A nanobody against a DUF218 domain-containing protein

The starting design is a 118-residue nanobody that sits with all three CDR loops against a largely helical face of a DUF218 domain-containing protein from Actinomycetes. All structures and changes in binding described here come from computation, not experiment.

Target sequence: MTAARAVLYPKVDSPGQVNAVVVVAGAADDRYVYARHLAETGVADRVLVSQPSPSGDKSYSASINAYCANSPVVARDGRRIQIECFEPDVSTTEGEATDATRIARERGYDSLLVVTYWGHVSRVRIYFEQCFDGPVYVTDTPRPLSKSRKDALLHETGGYFKAFLKPAC

Starting nanobody: QVQLVESGGGLVQAGGSLRLSCAASGSTSSIFSMGWYRQAPGKQRDFLAVIDKYGATTYADSVKGRFTISRDNAKNTAYLQMNSLKVEDTAVYYCAAQDVFGNTFDYWGQGTQVTVSS

This is the structural model for those sequences.
């Protein structure tokens, strides 16, 4: 399987239930809305949110701060959804994987669903699987980022090769 | 900074149908859910239905089977299809929206009157 094919045609998962949904940082897209939808419909009672600091768009950082401050969120069926935000030691996909999986191990989580955009799915999976012994599922949002397929292919293909050559864990 | 505008209210005979619309404008990208409430004179505002951005719905027991909520995300519009209307459905119907970062409905429309005559 070529790296370009892995970026363009990623394996996207739809598990029924996991211990935690993980939202990695990135462009402003639907990932926070989708993660809440997944939690509200019973996929998990925990959402781990990467909150890199001080980098990123200031308006986007304010939105993440508001998301993190509203824990727990009460689902329509009365379940309490815990939102735990973390600042990765390194503001990269590798750093997000190492810190999120460390938290998962500390909390005793056996399975994770990671939410990102379609072009990033395969690279995120590699890093999380390197760092986590249990099942790792990865999904994109149903509303794709407006990023061009060409730009995503160029950016993510190099990162995909790097993930094999320089494992995060 | 989200504005909600209801339309489609009016007078209808018992047993009839009516379709309400709620158009959202402004900073709509963070809207998680849109819903409908109603308030009859002298009564508290009652929850009716809610739909999230990905289509998951919840209905109040009192309207389940008669009312259907739907959403067109491209138009930022929610709809309430009301069938088998009864005189007791007479009320002001309000659209509401919930930001993904909040626990409550923070945005409300001005309401549209629905009157069901016998």
């Amino acid at each position: 399987m070529t790296a370009a094919r892995a970026v363009l045609y990623p394996k996207v998962d739809s598990p029924g239930q996991v211990n935690a949904v993980v939202v990695v940082a990135g462009a402003a897209d639907d990932r926070y809305v989708y993660a809440r939808h997944l939690a509200e419909t019973g996929v998990a009672d925990r959402v781990l949110v990467s909150q890199p600091s001080p980098s990123g768009d200031k308006s986007y950082s304010a939105s993440i701060n508001a998301y993190c401050a509203n824990s727990p969120v009460v689902a329509r069926d009365g379940r309490r959804i815990q939102i735990e935000c973390f600042e990765p030691d390194v503001s990269t996909t590798e750093g997000e994987a190492t810190d999120a999986t460390r938290i998962a191990r500390e909390r005793g989580y056996d399975s994770l669903l990671v939410v990102t955009y379609w072009g990033h799915v395969s690279r995120v999976r590699i890093y999380f699987e390197q760092c986590f012994d249990g099942p790792v599922y990865v999904t994109d949002t149903p509303r794709p980022l407006s990023k061009s397929r060409k730009d995503a292919l160029l950016h993510e293909t190099g990162g995909y090769f790097k993930a094999f050559l320089k494992p995060a864990c | 900074q989200v504005q909600l505008v209801e339309s489609g209210g009016g007078l209808v005979q018992a047993g009839g149908s009516l379709r309400l619309s709620c158009a959202a404008s402004g900073s709509t990208s963070s809207i998680f859910s849109m819903g409908w409430y109603r308030q009859a004179p002298g009564k508290q505002r009652d929850f009716l239905a809610v739909i999230d951005k990905y289509g998951a719905t919840t209905y109040a027991d009192s309207v389940k089977g008669r009312f259907t909520i739907s959403r067109d995300n491209a138009k930022n519009t929610a709809y309430l299809q009301m069938n088998s209307l009864k005189v007791e459905d007479t009320a002001v119907y309000y659209c509401a929206a919930q930001d993904v970062f909040g626990n409550t409905f923070d945005y409300w429309g001005q309401g549209t009157q629905v009157t069901v005559s016998s």

Numbering is sequential along each chain and follows no antibody scheme. In CDR1, binder F32 lies on target R36, H37 and E40. In CDR2, binder D52 hydrogen-bonds to target H37, while binder K53 and Y54 meet target D30 and V33. In CDR3, binder V100 and G102 make backbone hydrogen bonds with target R36, and binder F101 rests on target S63, A66 and Y67. Binder S33, V50, T58 and Q98 gather around the target's loop residue R76. Each step modifies the best nanobody so far, called the reference, and is compared with it.

Step 1 makes the swaps K53Y and T104D, and predicted affinity is lower. The lysine forms a salt bridge with target D30 and touches V33, although it lies near the like charge of R143. Tyrosine hydrogen-bonds to that arginine but gives up the other two partners. Binder position 104 has no lasting contact either way, so the lost salt bridge is a plausible cause.

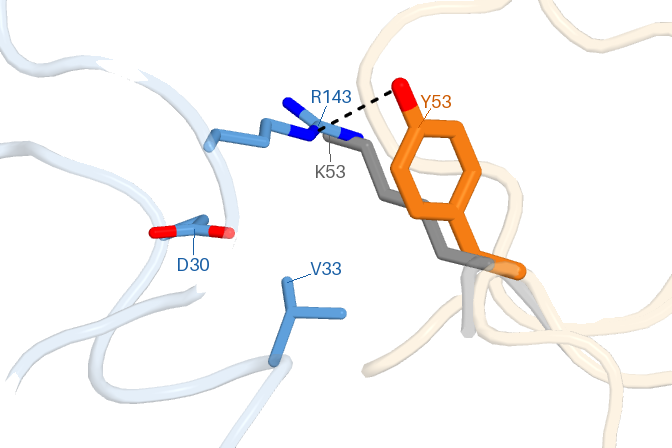
K53Y beside target D30, V33 and R143, with the old side chain in gray, the new one in orange and target residues in blue. The close-ups each come from a single predicted structure, whose polar contacts are dashed; the text follows the consensus of the predictions, so the two can differ.

Step 2 combines G102S and N103P in CDR3 and is expected to enhance affinity. Serine keeps the backbone hydrogen bond to target R36. Proline loses the asparagine's bonds to the backbone of target P72 and V74, and only grazes R36 and N70. These contacts do not explain a gain, but replacing glycine and adding proline may stiffen the loop in a useful shape. Both swaps enter the reference, in which binder F101 now lies against target Y32, Y60, S63, I64 and Y67.

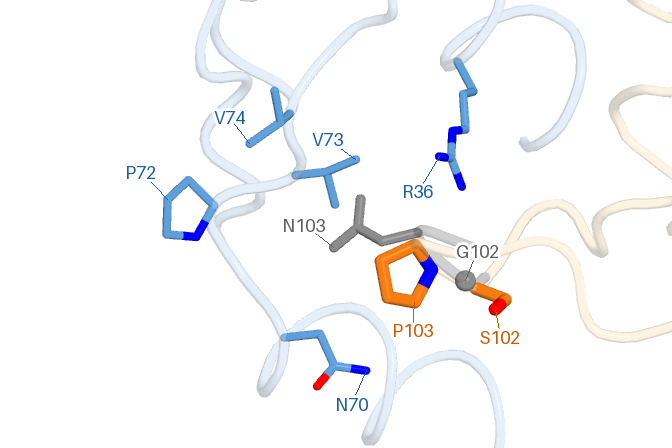
G102S and N103P with target R36, N70, P72, V73 and V74.

Step 3, S33G with F101Y, is predicted to be highly damaging. The model cannot place this variant reliably, so its contacts are unknown. Binder S33 has no stable contact in the current reference, though glycine could loosen CDR1. Tyrosine adds a hydroxyl to a ring that sits among mostly aromatic and aliphatic target side chains, where a polar group may be hard to accommodate.

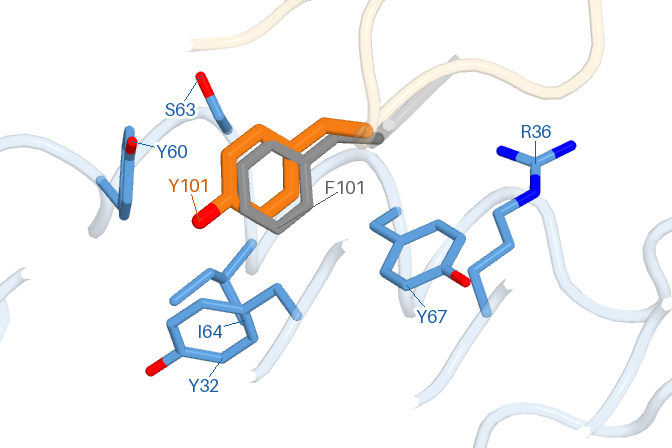
F101Y overlaid on the reference pose, with target Y32, Y60, S63, I64 and Y67.

Step 4 introduces S30D and P103D, and the nanobody is much less likely to bind, by the model. No dependable binding arrangement emerges. In the reference, binder S30 only brushes target V33 and Y60, and the proline is similarly peripheral. Little direct contact is at stake, so the cost may come from two added negative charges or from releasing the proline's restraint on CDR3.

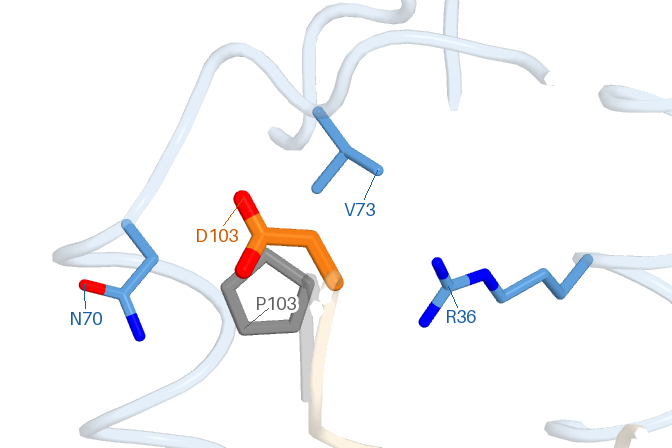
P103D overlaid on the reference pose, with target R36, N70 and V73.

Step 5 pairs S33M with A56S and is predicted to be tolerated, with affinity about unchanged. Methionine reaches target R76, and the new serine hydrogen-bonds to it, whereas the alanine only skimmed target H37 and T41. Binder D52 gains a salt bridge to the same arginine, and CDR3 gains contacts with target N70. In exchange, binder V50, V100 and F101 lose their packing against target R76, backbone bond to R36 and contact with Y60, respectively. Gains and losses appear to cancel, and neither swap is kept.

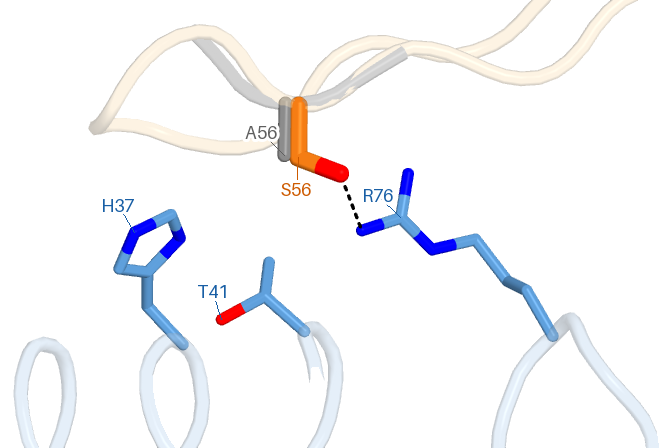
A56S with target H37, T41 and R76.

In step 6, S30V and Y54L make predicted affinity much lower, and the variant's placement is uncertain. Binder Y54 hydrogen-bonds to target D30 and spreads across V33, Y34, H37, P142 and R143. Leucine is hydrophobic but offers neither the hydroxyl nor the flat ring. That loss probably matters more than the change at the lightly engaged binder S30, though the two are not tested separately.

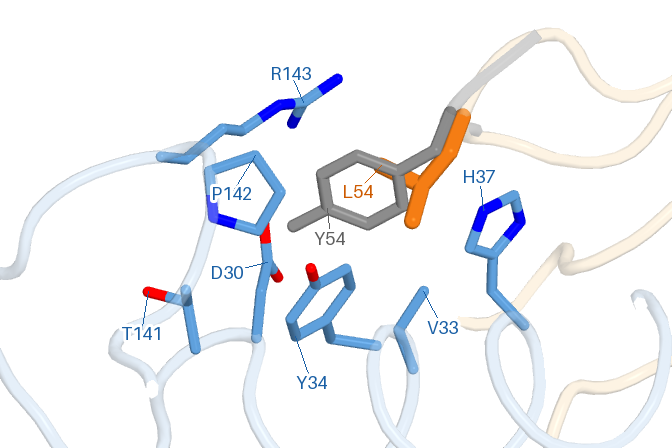
Y54L with target D30, V33, Y34, H37, P142 and R143.

Step 7 tries F32Y with S102D, which is expected to reduce affinity sharply. The model settles on no trustworthy complex. The phenylalanine lies along target R36, H37 and E40, where an added hydroxyl might crowd the helix. Aspartate could in principle pair with target R36, but the serine's bond there is a backbone one, and a charged side chain may disturb it.

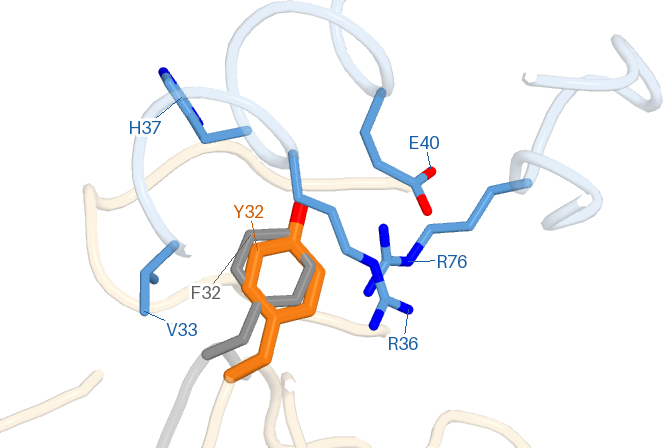
F32Y with target V33, R36, H37, E40 and R76.

Step 8 places S29P and S33A in CDR1, and predicted affinity is higher. Proline keeps the serine's glancing contacts with target D30 and V33 and drops the one with Y60. Binder position 33 makes no persistent contact before or after. The contacts leave the gain unexplained, although either swap might steady the loop that presents binder F32. Both are carried forward into the reference.

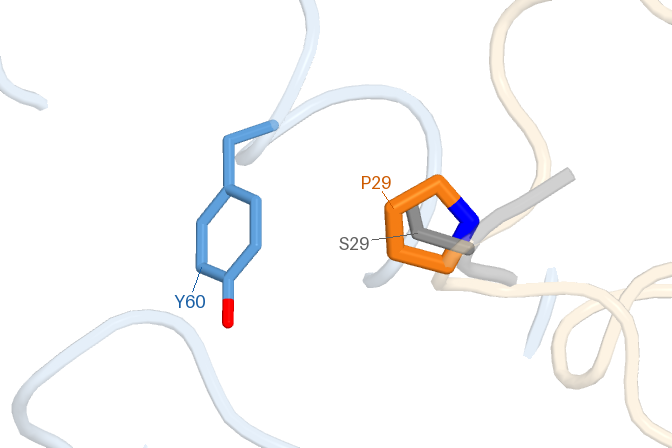
S29P with target Y60.

With F32Q and S102R, step 9 is far less likely to bind, by the model, and yields no reliable structure. Glutamine replaces the ring lying on target R36, H37 and E40 with a flexible polar group, probably a poorer packing partner. Arginine brings a positive charge to a position bonded to target R36, so repulsion may also contribute.

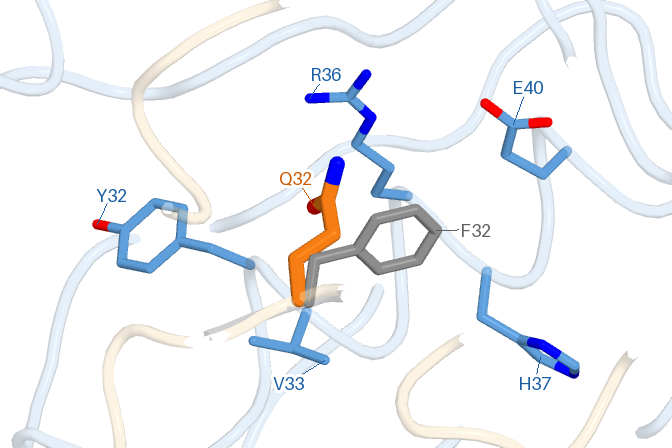
F32Q overlaid on the reference pose, with target Y32, V33, R36, H37 and E40.

Step 10 changes CDR2 through V50I and D52K, a pair predicted to be severely damaging. Where this variant would sit is unclear. In the reference, the valine leans on target R76 and the aspartate hydrogen-bonds to target H37. Lysine is longer and reverses the charge near both, which could break the bond and repel the arginine. The extra bulk of isoleucine may play a part too.

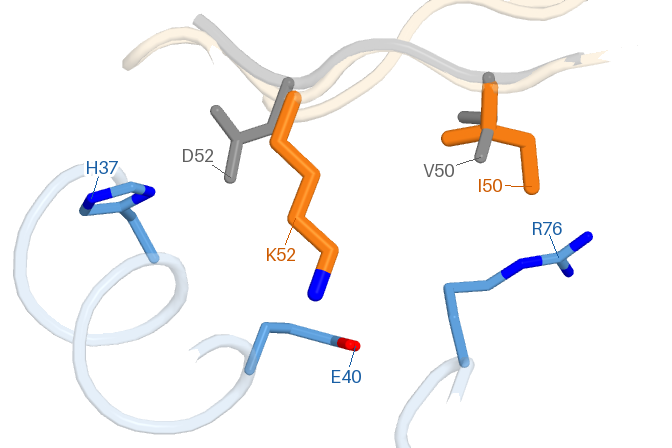
V50I and D52K overlaid on the reference pose, with target H37, E40 and R76.

Step 11 applies F32Y and F101Y together, and predicted affinity is far lower. The tyrosine at binder position 32 retains target R36, H37 and E40. The one at 101 leaves target Y32 and I64, lying instead on S63, A66 and Y67 with a backbone bond to N70, as the phenylalanine did in the starting design. Binder V100 also loses target Y32. This suggests that the hydroxyl displaces CDR3 from a better hydrophobic seat, though a cost from F32Y cannot be excluded.

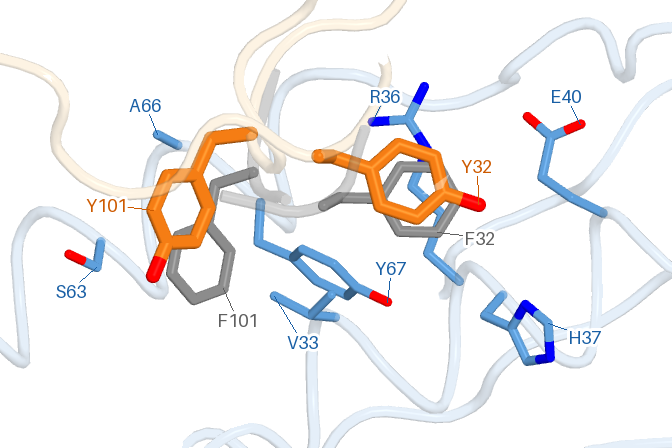
F32Y and F101Y with target R36, H37, E40, S63, A66 and Y67.

Step 12, S30G with Y54S, is expected to reduce affinity greatly, and the model finds no convincing fit. Serine has a hydroxyl, but is probably too short to reach target D30 or to cover V33, Y34, H37 and P142 as tyrosine does. Glycine removes a side chain that only grazes target V33, but it may also make CDR1 more mobile.

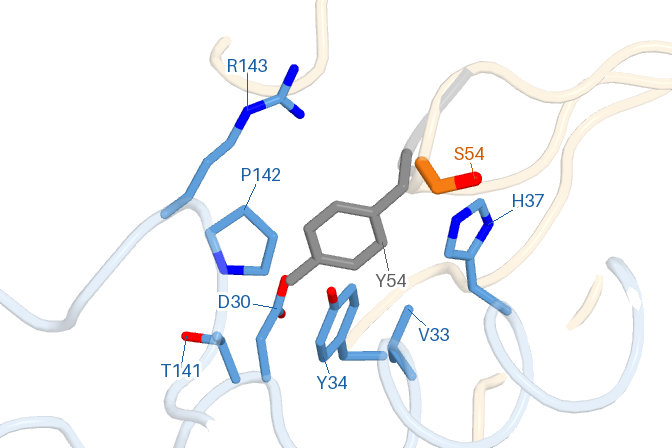
Y54S overlaid on the reference pose, with target D30, V33, Y34, H37 and P142.

Step 13 restores two starting residues through S102G and P103N, and predicted affinity is much lower. Glycine keeps the backbone bond to target R36. Asparagine trades the proline's packing against target N70 for a hydrogen bond to the backbone of P72 and contact with V73. The result agrees with step 2 and suggests that the loop shape set by serine and proline together is worth more than an extra hydrogen bond.

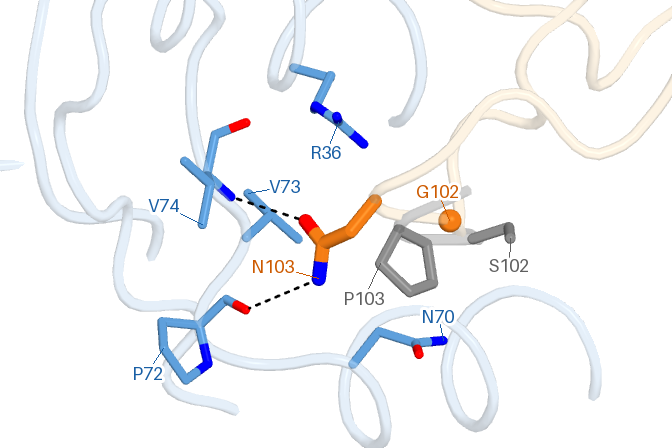
S102G and P103N with target R36, N70, P72, V73 and V74.

Step 14 brings in F101M and P103R, leaving the design much less likely to bind, by the model. Its new contacts cannot be assigned with confidence. Methionine is nonpolar, but may not fill the space among target Y32, S63, I64 and Y67 as a rigid ring does. Arginine removes the proline resting on target N70 and adds positive charge not far from target R36.

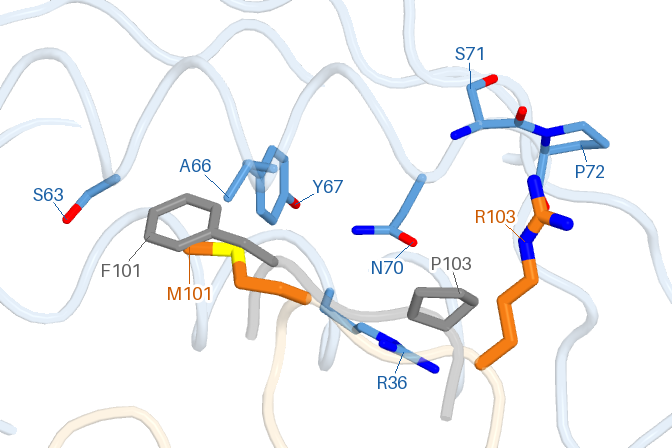
F101M and P103R with target R36, S63, A66, Y67 and N70.

In step 15, P29Y and A56N are predicted to be strongly damaging, and no well-defined complex results. The proline lightly touches target D30 and V33, and the alanine lightly touches target H37 and T41. Such faint contacts do not account for so large an effect. Altered loop shape or added bulk at the rim of the interface are possible reasons.

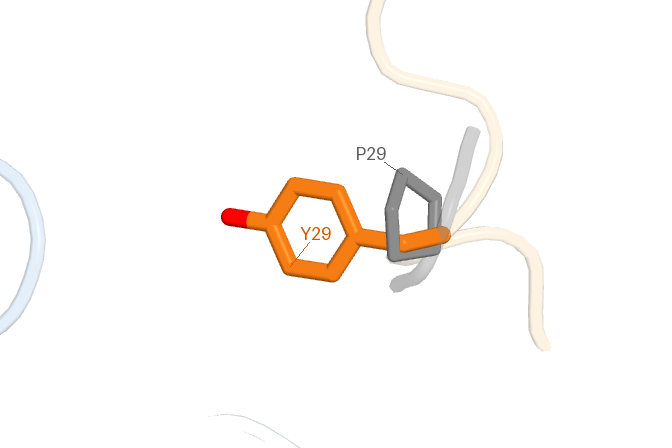
P29Y overlaid on the reference pose, with no target residue near enough to be drawn.

Step 16 joins P29I to F32Y and is expected to reduce affinity substantially. The variant's position on the target is unresolved. Isoleucine lifts the proline's backbone constraint, while tyrosine alters the ring on target R36, H37 and E40. F32Y has now accompanied a large predicted loss with three different partners, which casts suspicion on it without isolating it.

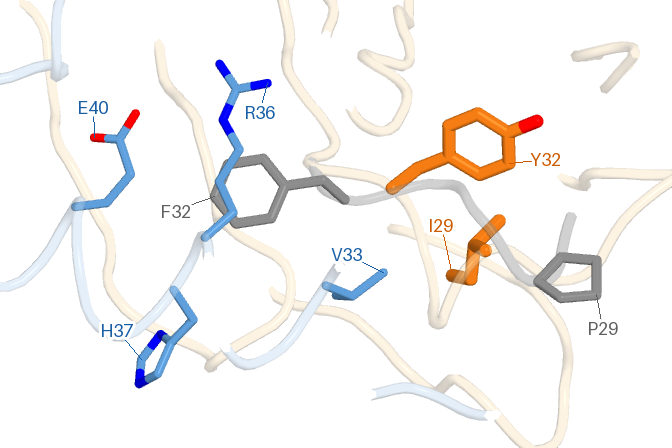
P29I and F32Y overlaid on the reference pose, with target V33, R36, H37 and E40.

Step 17 makes the swaps F32W and P103D, and predicted affinity is far lower. Tryptophan keeps target R36 and E40 and reaches V33, but loses H37. Aspartate touches target V73, where proline rested on N70. The larger ring may fit the helix less well, and CDR3 may again suffer without its proline.

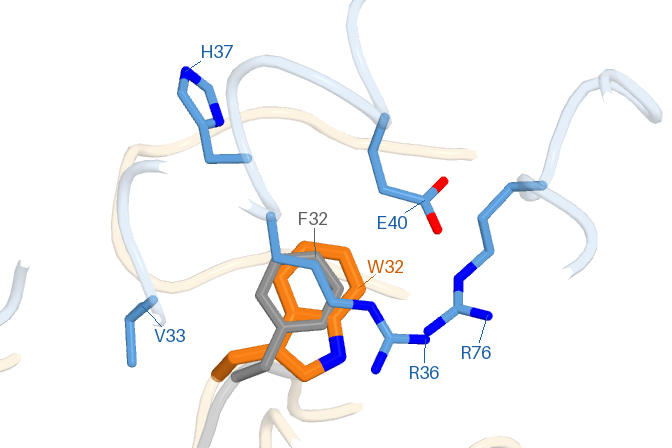
F32W with target V33, R36, H37, E40 and R76.

The best design overall is the reference set at step 8, which carries S29P, S33A, G102S and N103P. Its predicted affinity is much higher than that of the starting design, and its interface is modelled with confidence.

Final nanobody: QVQLVESGGGLVQAGGSLRLSCAASGSTPSIFAMGWYRQAPGKQRDFLAVIDKYGATTYADSVKGRFTISRDNAKNTAYLQMNSLKVEDTAVYYCAAQDVFSPTFDYWGQGTQVTVSS

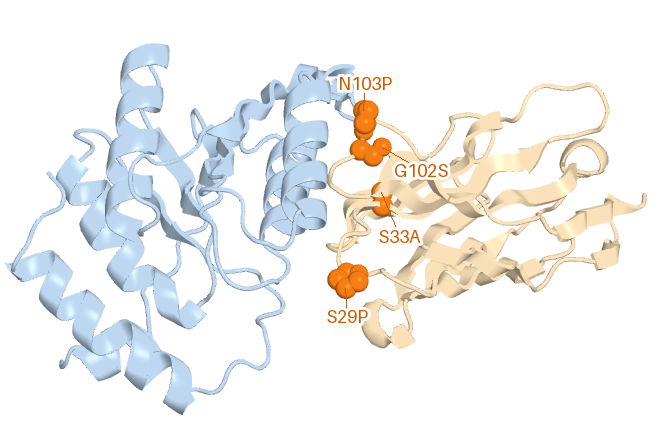
The whole final complex, with the target in pale blue, the binder in pale orange and side chains that differ from the start as orange spheres.

Against this target, the predictions favor an interface carried by three binder aromatics: F32 on target R36, H37 and E40; Y54 across target V33, Y34, H37 and P142, with a hydrogen bond to D30; and F101 among target Y32, I64 and Y67. Around them, they favor a short acidic side chain at binder position 52 for target H37, a lysine at 53 for target D30, and compact nonpolar valines at 50 and 100 for target R76 and V33, respectively. The preferred loops pair binder P29 with A33 and S102 with P103, probably for their shape, and keep the backbone bonds from binder V100 and S102 to target R36.

Because every swap came with a partner, these single-position preferences are inferences. The predictions argue against resizing the three rings, adding hydroxyls to the two phenylalanines, replacing either proline, reversing the charge at binder position 52, or placing charges at binder positions 102 and 103. They show no net reward for extra contacts with target R76 that come at the expense of existing ones.